# Exploring a minibinder for 6-carboxy-5,6,7,8-tetrahydropterin synthase

The target is bacterial 6-carboxy-5,6,7,8-tetrahydropterin synthase.

Target sequence: MPQLTKRYPFSASHRLHAAKLSAEENVKLFGKCNNPHGHGHNYTLEVTISGPTDPHSGMIIARTQLDDIVERCILSEIDHTDLNSDIEEFSSTPTTTENLALIISHRLDKFWAQKFTATDPRVTRIRVEETTRNSFEVTF

Starting minibinder: MEVFKELLKVEFELNGKTFEARLLLSLNTGRNKIKIQEIEGDELIEIADFLAPKNFPATKENLKEIAIDEIEDFYGW

Co-folded model of the target and the binder:
């Protein structure tokens, strides 16, 4: 099955903090990432789709269509935000790169199902990389 | 869904092309896999995605070595 993978840079700020832990426990667990003022990171989102190519265009879908979906579903709500205060799913979970990848994958899965009723094209994978230190990949 | 944590990454050039190889740990199964992609601007070409060999040494040097083998097979070099 043909695949297409594209990368999308974005940035966000966050603080790693567990509300049920003491201040001392939070500092031990998260270190610098527990800074009460938060800190910013550059991220890269990779999205992989799979499906048959259109015989006329040779594409699964137009690149601009994929870009529009990612922008509307993900980037318009996450890029240049504070993950702790601006993202509903993070109200009760730490703002880890793993959790961010899961949140993005669930949002994209839901949006995709509303837009495409056929089995194909489909999202098969996303990856979230936090600069060059942390990267998490989710397969559907 | 299956979630993977990146354990290692190496980027390198081969024959004028840029590649990325990653060693990934499944958080669901505890098994490692290797994923190899070519970087072409904001798009990536999928070269290989397979379970890491048993007892694969987790070093950048070994990751690059296995990636070069897969890339050469993919392109017929």
């Amino acid at each position: 099955m043909p695949q297409l993978t594209k990368r999308y840079p974005f940035s966000a700020s966050h603080r790693l903090h567990a509300a049920k832990l003491s201040a001392e426990e939070n500092v031990k667990l998260f270190g610098k990432c527990n800074n009460p003022h938060g800190h910013g990171h550059n991220y890269t989102l990779e999205v992989t789709i799979s499906g048959p190519t259109d015989p006329h265009s040779g594409m699964i879908i137009a690149r601009t269509q994929l870009d529009d979906i990612v922008e509307r579903c993900i980037l318009s709500e996450i890029d240049h935000t504070d993950l702790n205060s601006d993202i509903e799913e993070f109200s009760s979970t730490p703002t880890t790169t793993e959790n961010l990848a899961l949140i993005i994958s669930h949002r994209l899965d839901k949006f995709w199902a509303q837009k495409f009723t056929a089995t194909d094209p489909r999202v098969t994978r996303i990856r979230v990389e936090e600069t060059t230190r942390n990267s998490f990949e989710v397969t559907f | 869904m299956e979630v993977f944590k990146e354990l290692l990454k190496v980027e390198f050039e081969l024959n004028g092309k840029t590649f990325e190889a990653r060693l990934l740990l499944s958080l669901n199964t505890g098994r490692n896999k290797i994923k190899i992609q070519e970087i072409e601007g904001d798009e990536l070409i999928e070269i290989a995605d397979f379970l890491a060999p048993k007892n694969f040494p987790a070093t950048k040097e070994n990751l690059k070595e296995i990636a070069i083998d897969e890339i050469e097979d993919f392109y017929g070099w």

Every structure and binding outcome here comes from computation, not from experiment.

## Variant 1: F4M

Binder F4, in the first strand, makes a backbone hydrogen bond with target E137 and rests against target T139. Methionine here is predicted to diminish binding sharply. The model no longer places the binder with confidence, so the new contacts are unknown. A flexible chain may be a poor substitute for the flat, rigid ring. The starting sequence remains the working design.

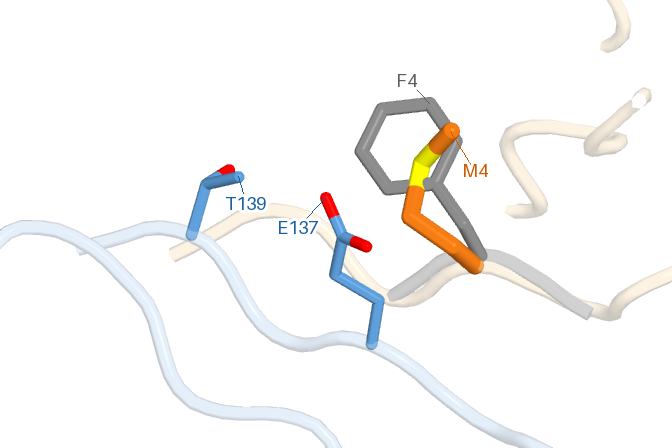
F4M laid onto the earlier design's pose, with the old side chain gray, the new one orange and target E137 and T139 blue. Throughout, dashed lines are the polar contacts of just the one model drawn; the text goes by what most predictions agree on, which may be fewer bonds.

## Variant 2: F4K

This replacement puts a positive charge where binder F4 lies beside target E137 and T139. It is predicted to diminish binding. K4 keeps the backbone bond, forms a salt bridge with E137 and hydrogen-bonds to T139, but binder K33 loses its own bridge to E137. The new polar contacts may only partly make up for the missing ring, and F4 stays.

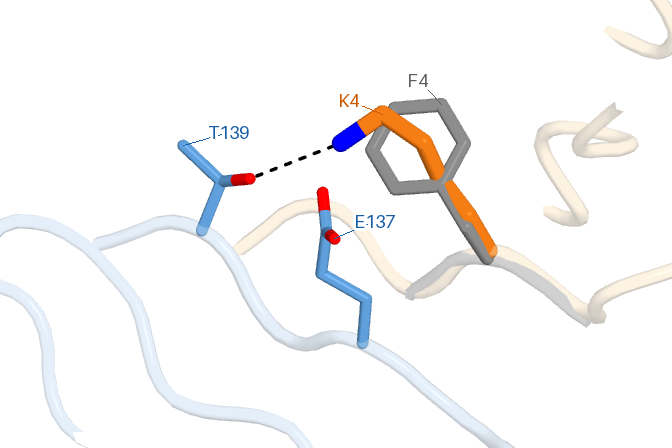
F4K with target E137 and T139.

## Variant 3: I39D

Binder I39, in the third strand, only grazes target R7. An aspartate is predicted to diminish binding greatly, and no reliable pose emerges. So light a contact doesn't explain the loss. Isoleucine suits strands much better than aspartate does, so it may be supporting the binder's own fold. It is retained.

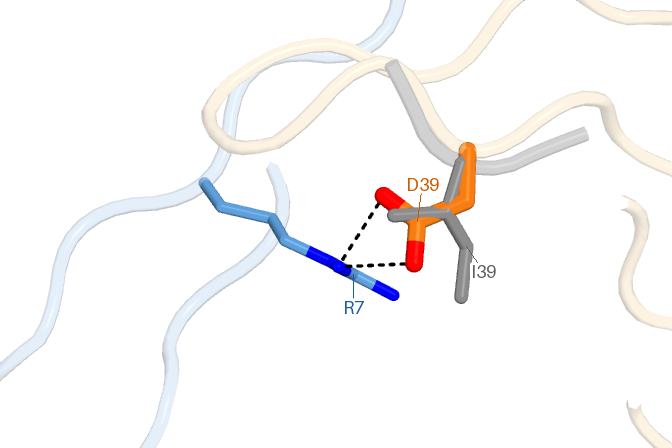
I39D with target R7.

## Variant 4: K5N

In the first strand, binder K5 leans on target F136. Switching to asparagine is predicted to diminish binding severely, leaving the binder's position uncertain. Lysine's long hydrocarbon stem can cover an aromatic ring, which short, polar asparagine probably cannot. The working design keeps K5.

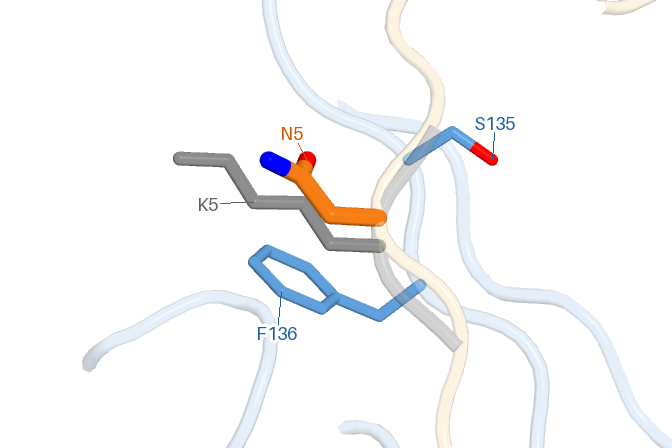
K5N with target S135 and F136.

## Variant 5: E6R

Binder E6 meets target S135 through both backbone and side chain, and forms a salt bridge with target R127 while sitting near the like-charged E129. Reversing its charge is predicted to diminish binding by a wide margin. The complex is too uncertain to yield contacts, but an arginine could plausibly crowd and repel R127. E6 stays.

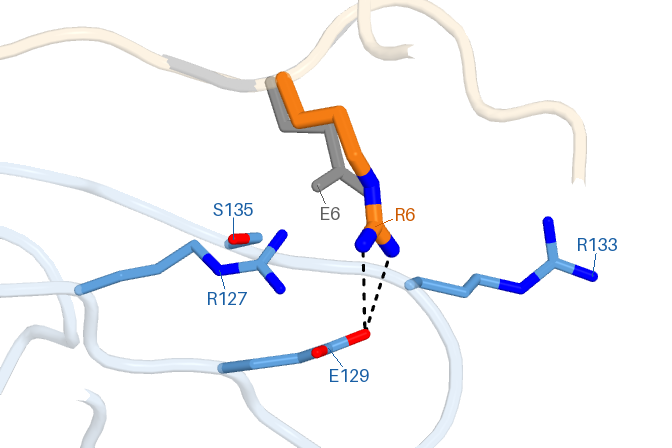
E6R with target R127, E129, R133 and S135.

## Variant 6: K35R

Binder K35, in the third strand, lies against target E137 and R125, close to the latter's positive charge. Arginine is predicted to boost binding. R35 is still next to R125, but now forms a salt bridge with E137, which binder K33 gives up. Among other shifts, binder L24 settles against E137 and binder R22 pairs with target E46. Arginine's broad tip may engage E137 better than lysine's does. K35R joins the working design.

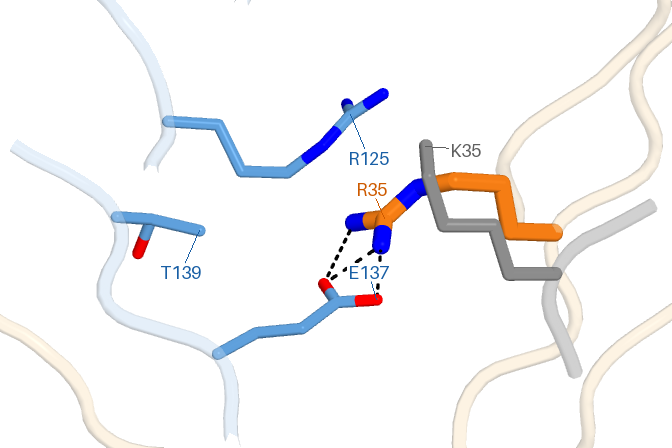
K35R with target R125, E137 and T139.

## Variant 7: L51N

Binder L51 sits in the fourth strand and has no lasting contact with the target. This replacement is predicted to boost binding. N51 makes no lasting contact either, and the only interface change is that binder E43 leaves target L4. The contacts don't account for the gain, which may arise within the binder itself. L51N is carried forward alongside K35R.

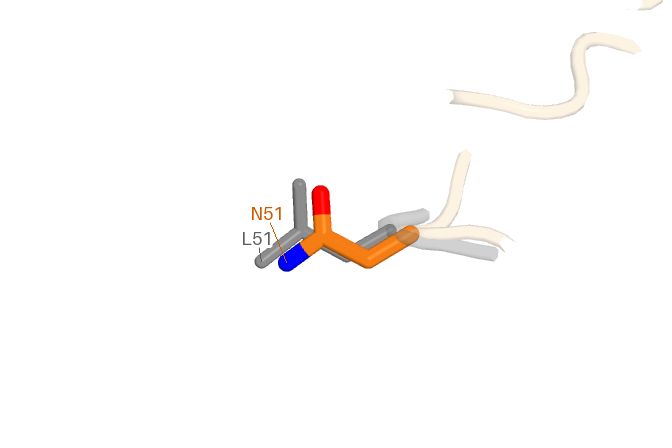
L51N, with no target residue close enough to be drawn.

## Variant 8: L44Q

Binder L44, in the fourth strand, makes a backbone hydrogen bond with target T5 and nestles against target T5, R7 and E46. With glutamine, binding is predicted to diminish steeply. Q44 holds on to T5 but loses R7 and E46. Although these target residues are polar, their carbon atoms seem to form a patch better suited to leucine, which is kept.

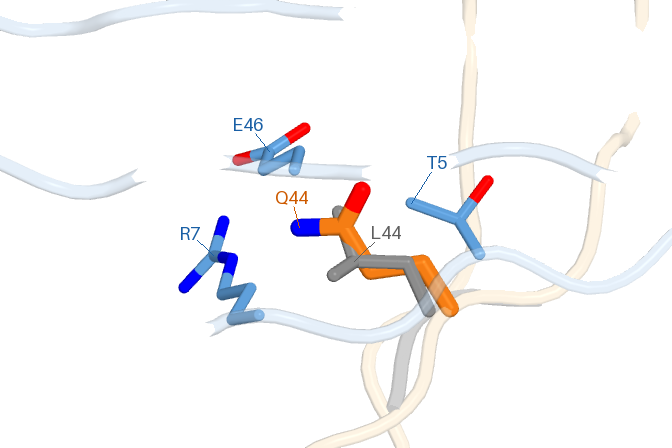
L44Q with target T5, R7 and E46.

## Variant 9: E43K

Binder E43, also in the fourth strand, rests on target K6 and forms a salt bridge with R63 in a target helix. Lysine is predicted to diminish binding substantially. K43 still touches K6, but the bridge is gone. Placing a positive charge beside these basic residues likely turns attraction into repulsion, and E43 remains.

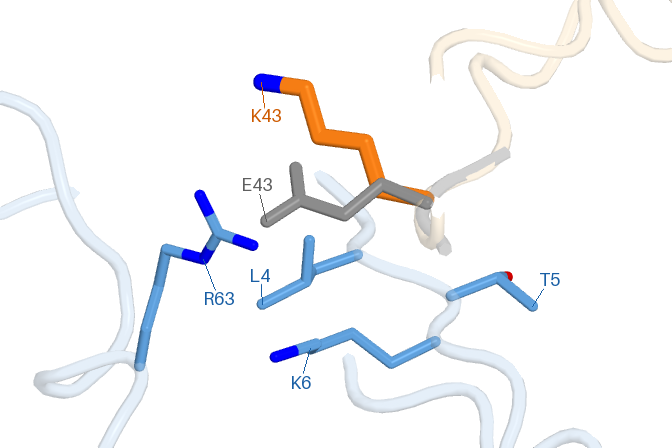
E43K with target L4, T5, K6 and R63.

## Variant 10: L27V

From a binder loop, L27 reaches the ring of target F136. Shortening it to valine is predicted to leave binding about the same. V27 only brushes target F136 and E98, suggesting that close packing from this loop contributes little. With no clear gain, the working design keeps leucine.

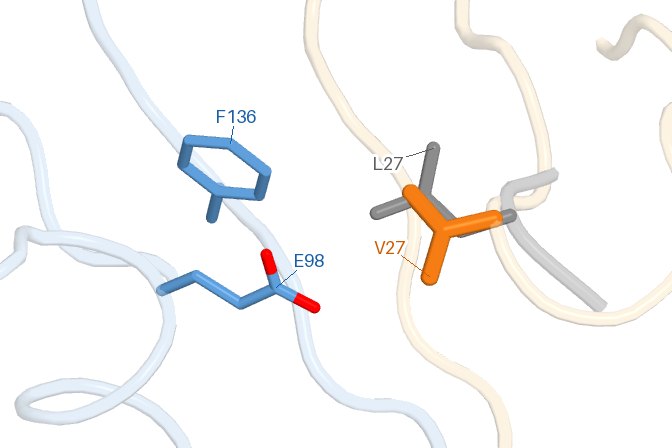
L27V with target E98 and F136.

## Variant 11: L44Y

Here tyrosine takes the place of binder L44, which covers target T5, R7 and E46. The variant is predicted to diminish binding strongly. Yet Y44 keeps these contacts and adds a hydrogen bond to target E46, while binder E20 loses a salt bridge with R7. The contacts alone hardly explain so large a drop, though the bulky ring may fit poorly and disturb R7. L44 is retained.

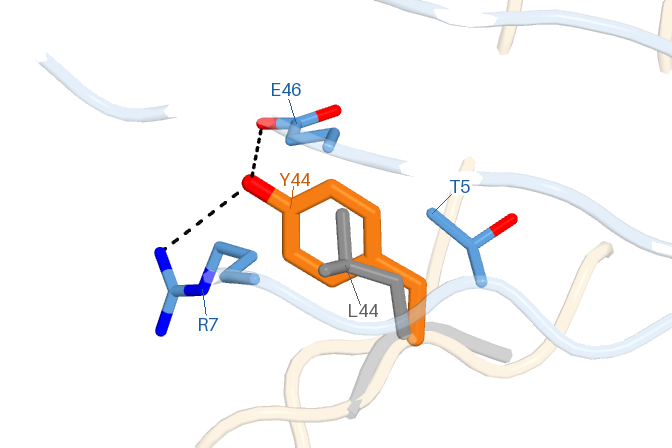
L44Y with target T5, R7 and E46.

## Variant 12: E46P

The binder's own E46, in the fourth strand, touches target Q3, hydrogen-bonds to T5 and forms a salt bridge with R125. Proline is predicted to have little effect on binding. P46 keeps just a faint contact with Q3, while binder Q37 picks up a hydrogen bond to R125. That may offset the loss, or the glutamate's contacts may matter little. The replacement is not adopted.

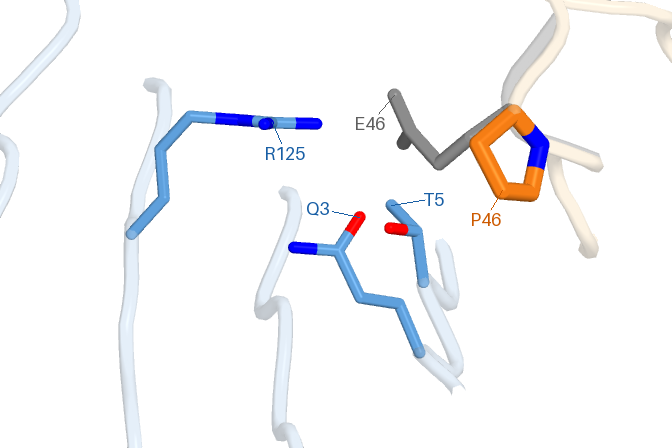
Binder E46P with target Q3, T5 and R125.

## Variant 13: R35K

Binder R35 forms a salt bridge with target E137 and lies against R125. Restoring lysine, now with N51 present, is predicted to diminish binding heavily. K35 touches both residues but makes no bridge, and the contacts of binder L24 with E137 and binder R22 with target E46 disappear. This supports the idea that a direct polar link to E137 helps here. R35 stays in the working design.

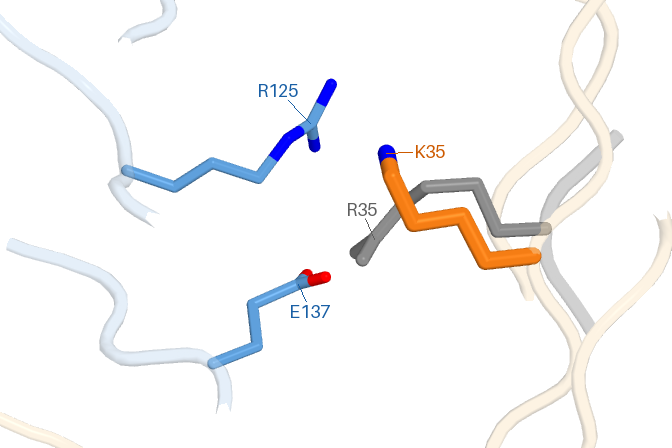
R35K with target R125 and E137.

## Variant 14: R35Q

This replacement removes the charge from binder R35, which pairs with target E137 but sits beside positively charged R125. Glutamine is predicted to boost binding. Q35 hydrogen-bonds to both target R127 and E137. Around it, binder K33 regains its bridge to E137, binder R22 trades E137 for E129, and binder E6 loses its bridge to R127.

A neutral amide can donate and accept hydrogen bonds, so it probably suits this mix of charges, keeping a link to E137 without repelling R125. The working design now carries Q35 and N51.

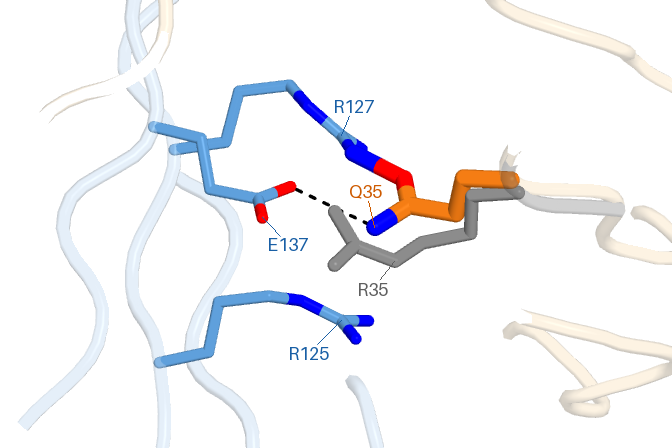
R35Q with target R125, R127 and E137.

## Variant 15: K54Q

Binder K54 lies in a loop and makes no persistent contact with the target. Binding is predicted to be essentially unchanged with glutamine. Q54 also stays clear of the target, so the charge here probably matters little. The working design keeps K54.

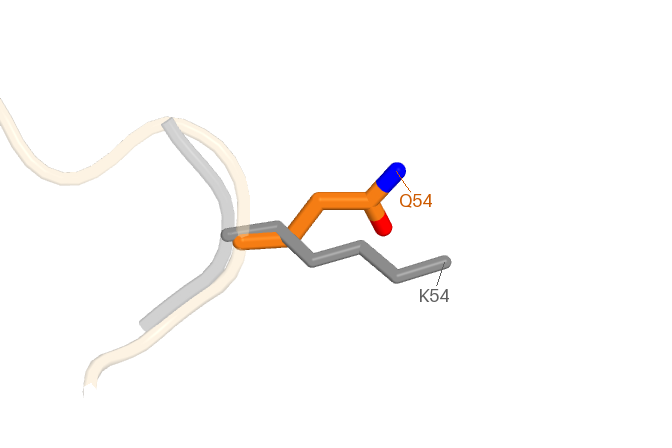
K54Q, with no target residue near enough to be shown.

## Variant 16: L44T

Threonine offers a smaller side chain where binder L44 spans target T5, R7 and E46. It is predicted to diminish binding. T44 keeps the backbone bond and touches T5 and R7, but no longer reaches target E46. Nearby salt bridges also rearrange, with binder E20 moving from R7 to R127. Together with the glutamine and tyrosine results, this suggests that the site prefers a medium-sized, nonpolar side chain. Leucine stays.

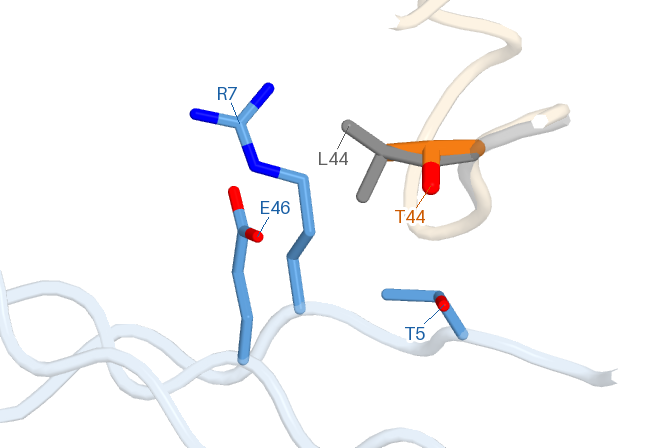
L44T with target T5, R7 and E46.

## Variant 17: R22Q

Binder R22, in the second strand, forms salt bridges with target E46 and E129. It also lies against target R127 and near R7, both positive like itself. Glutamine at this position is predicted to diminish binding. Q22 hydrogen-bonds to R127 but loses the bridges, and binder D49 loses its bridge to target R125. Pairing with the glutamates appears to outweigh the nearby repulsion, so R22 is kept.

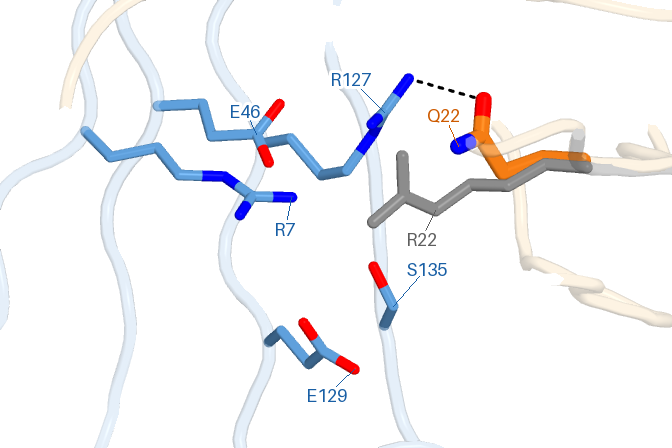
R22Q with target R7, E46, R127, E129 and S135.

## Variant 18: E2N

In the first strand, binder E2 is held to target T139 by hydrogen bonds involving the backbone. Changing it to asparagine is predicted to diminish binding. N2 keeps the backbone-to-backbone pairing but loses the additional hydrogen bond to T139. That loss, perhaps along with asparagine's weaker preference for strands, may explain the result. E2 remains.

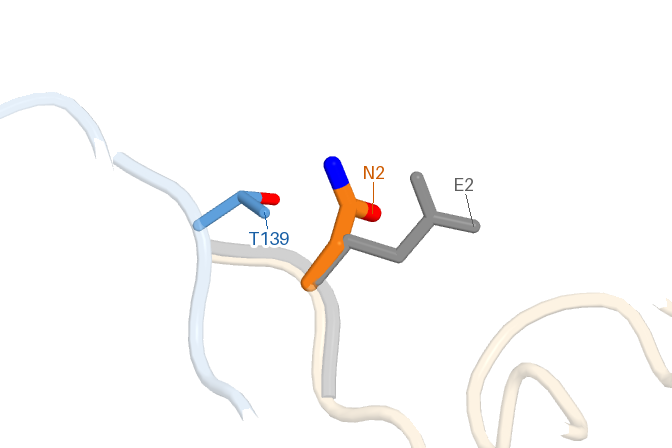
E2N with target T139.

## The resulting design

The best design overall is variant 14, which differs from the start by K35Q+L51N. These replacements together are predicted to boost binding greatly, and the interface is modelled with confidence.

Final sequence: MEVFKELLKVEFELNGKTFEARLLLSLNTGRNKIQIQEIEGDELIEIADFNAPKNFPATKENLKEIAIDEIEDFYGW

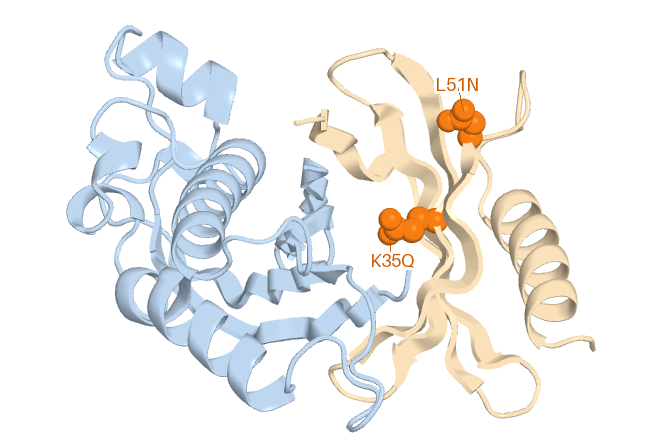
The whole final complex, with the target pale blue, the binder pale orange and the side chains that differ from the start as orange spheres.

## What this target wants from a binder

The predictions favor a binder that pairs backbone to backbone with the target's strands in two places. Binder positions 2, 4 and 6 run along target T139, E137 and S135, while positions 42 and 44 meet target R7 and T5. In the first stretch, the preferred side chains are glutamate at 2 and 6, phenylalanine at 4, and a long lysine at 5 to cover target F136. In the second, they are an acid at 43 facing target K6 and R63, and leucine at 44 over target T5, R7 and E46.

On the target's charged strand surface, the predictions favor matching each position to its neighbors. Binder position 22 does better with arginine, which reaches target E46 and E129. Position 35 does best with a neutral glutamine linking target R127 and E137. Away from the interface, asparagine is favored over leucine at 51 for reasons the contacts don't reveal, while positions 27, 46 and 54 tolerate the replacements tried.

The changes predicted to diminish binding, and so worth avoiding, are a positive charge at binder position 6 or 43, lysine at 35, aspartate at 39, asparagine at 2 or 5, loss of the ring at 4 or the charge at 22, and a polar or bulky substitute for L44.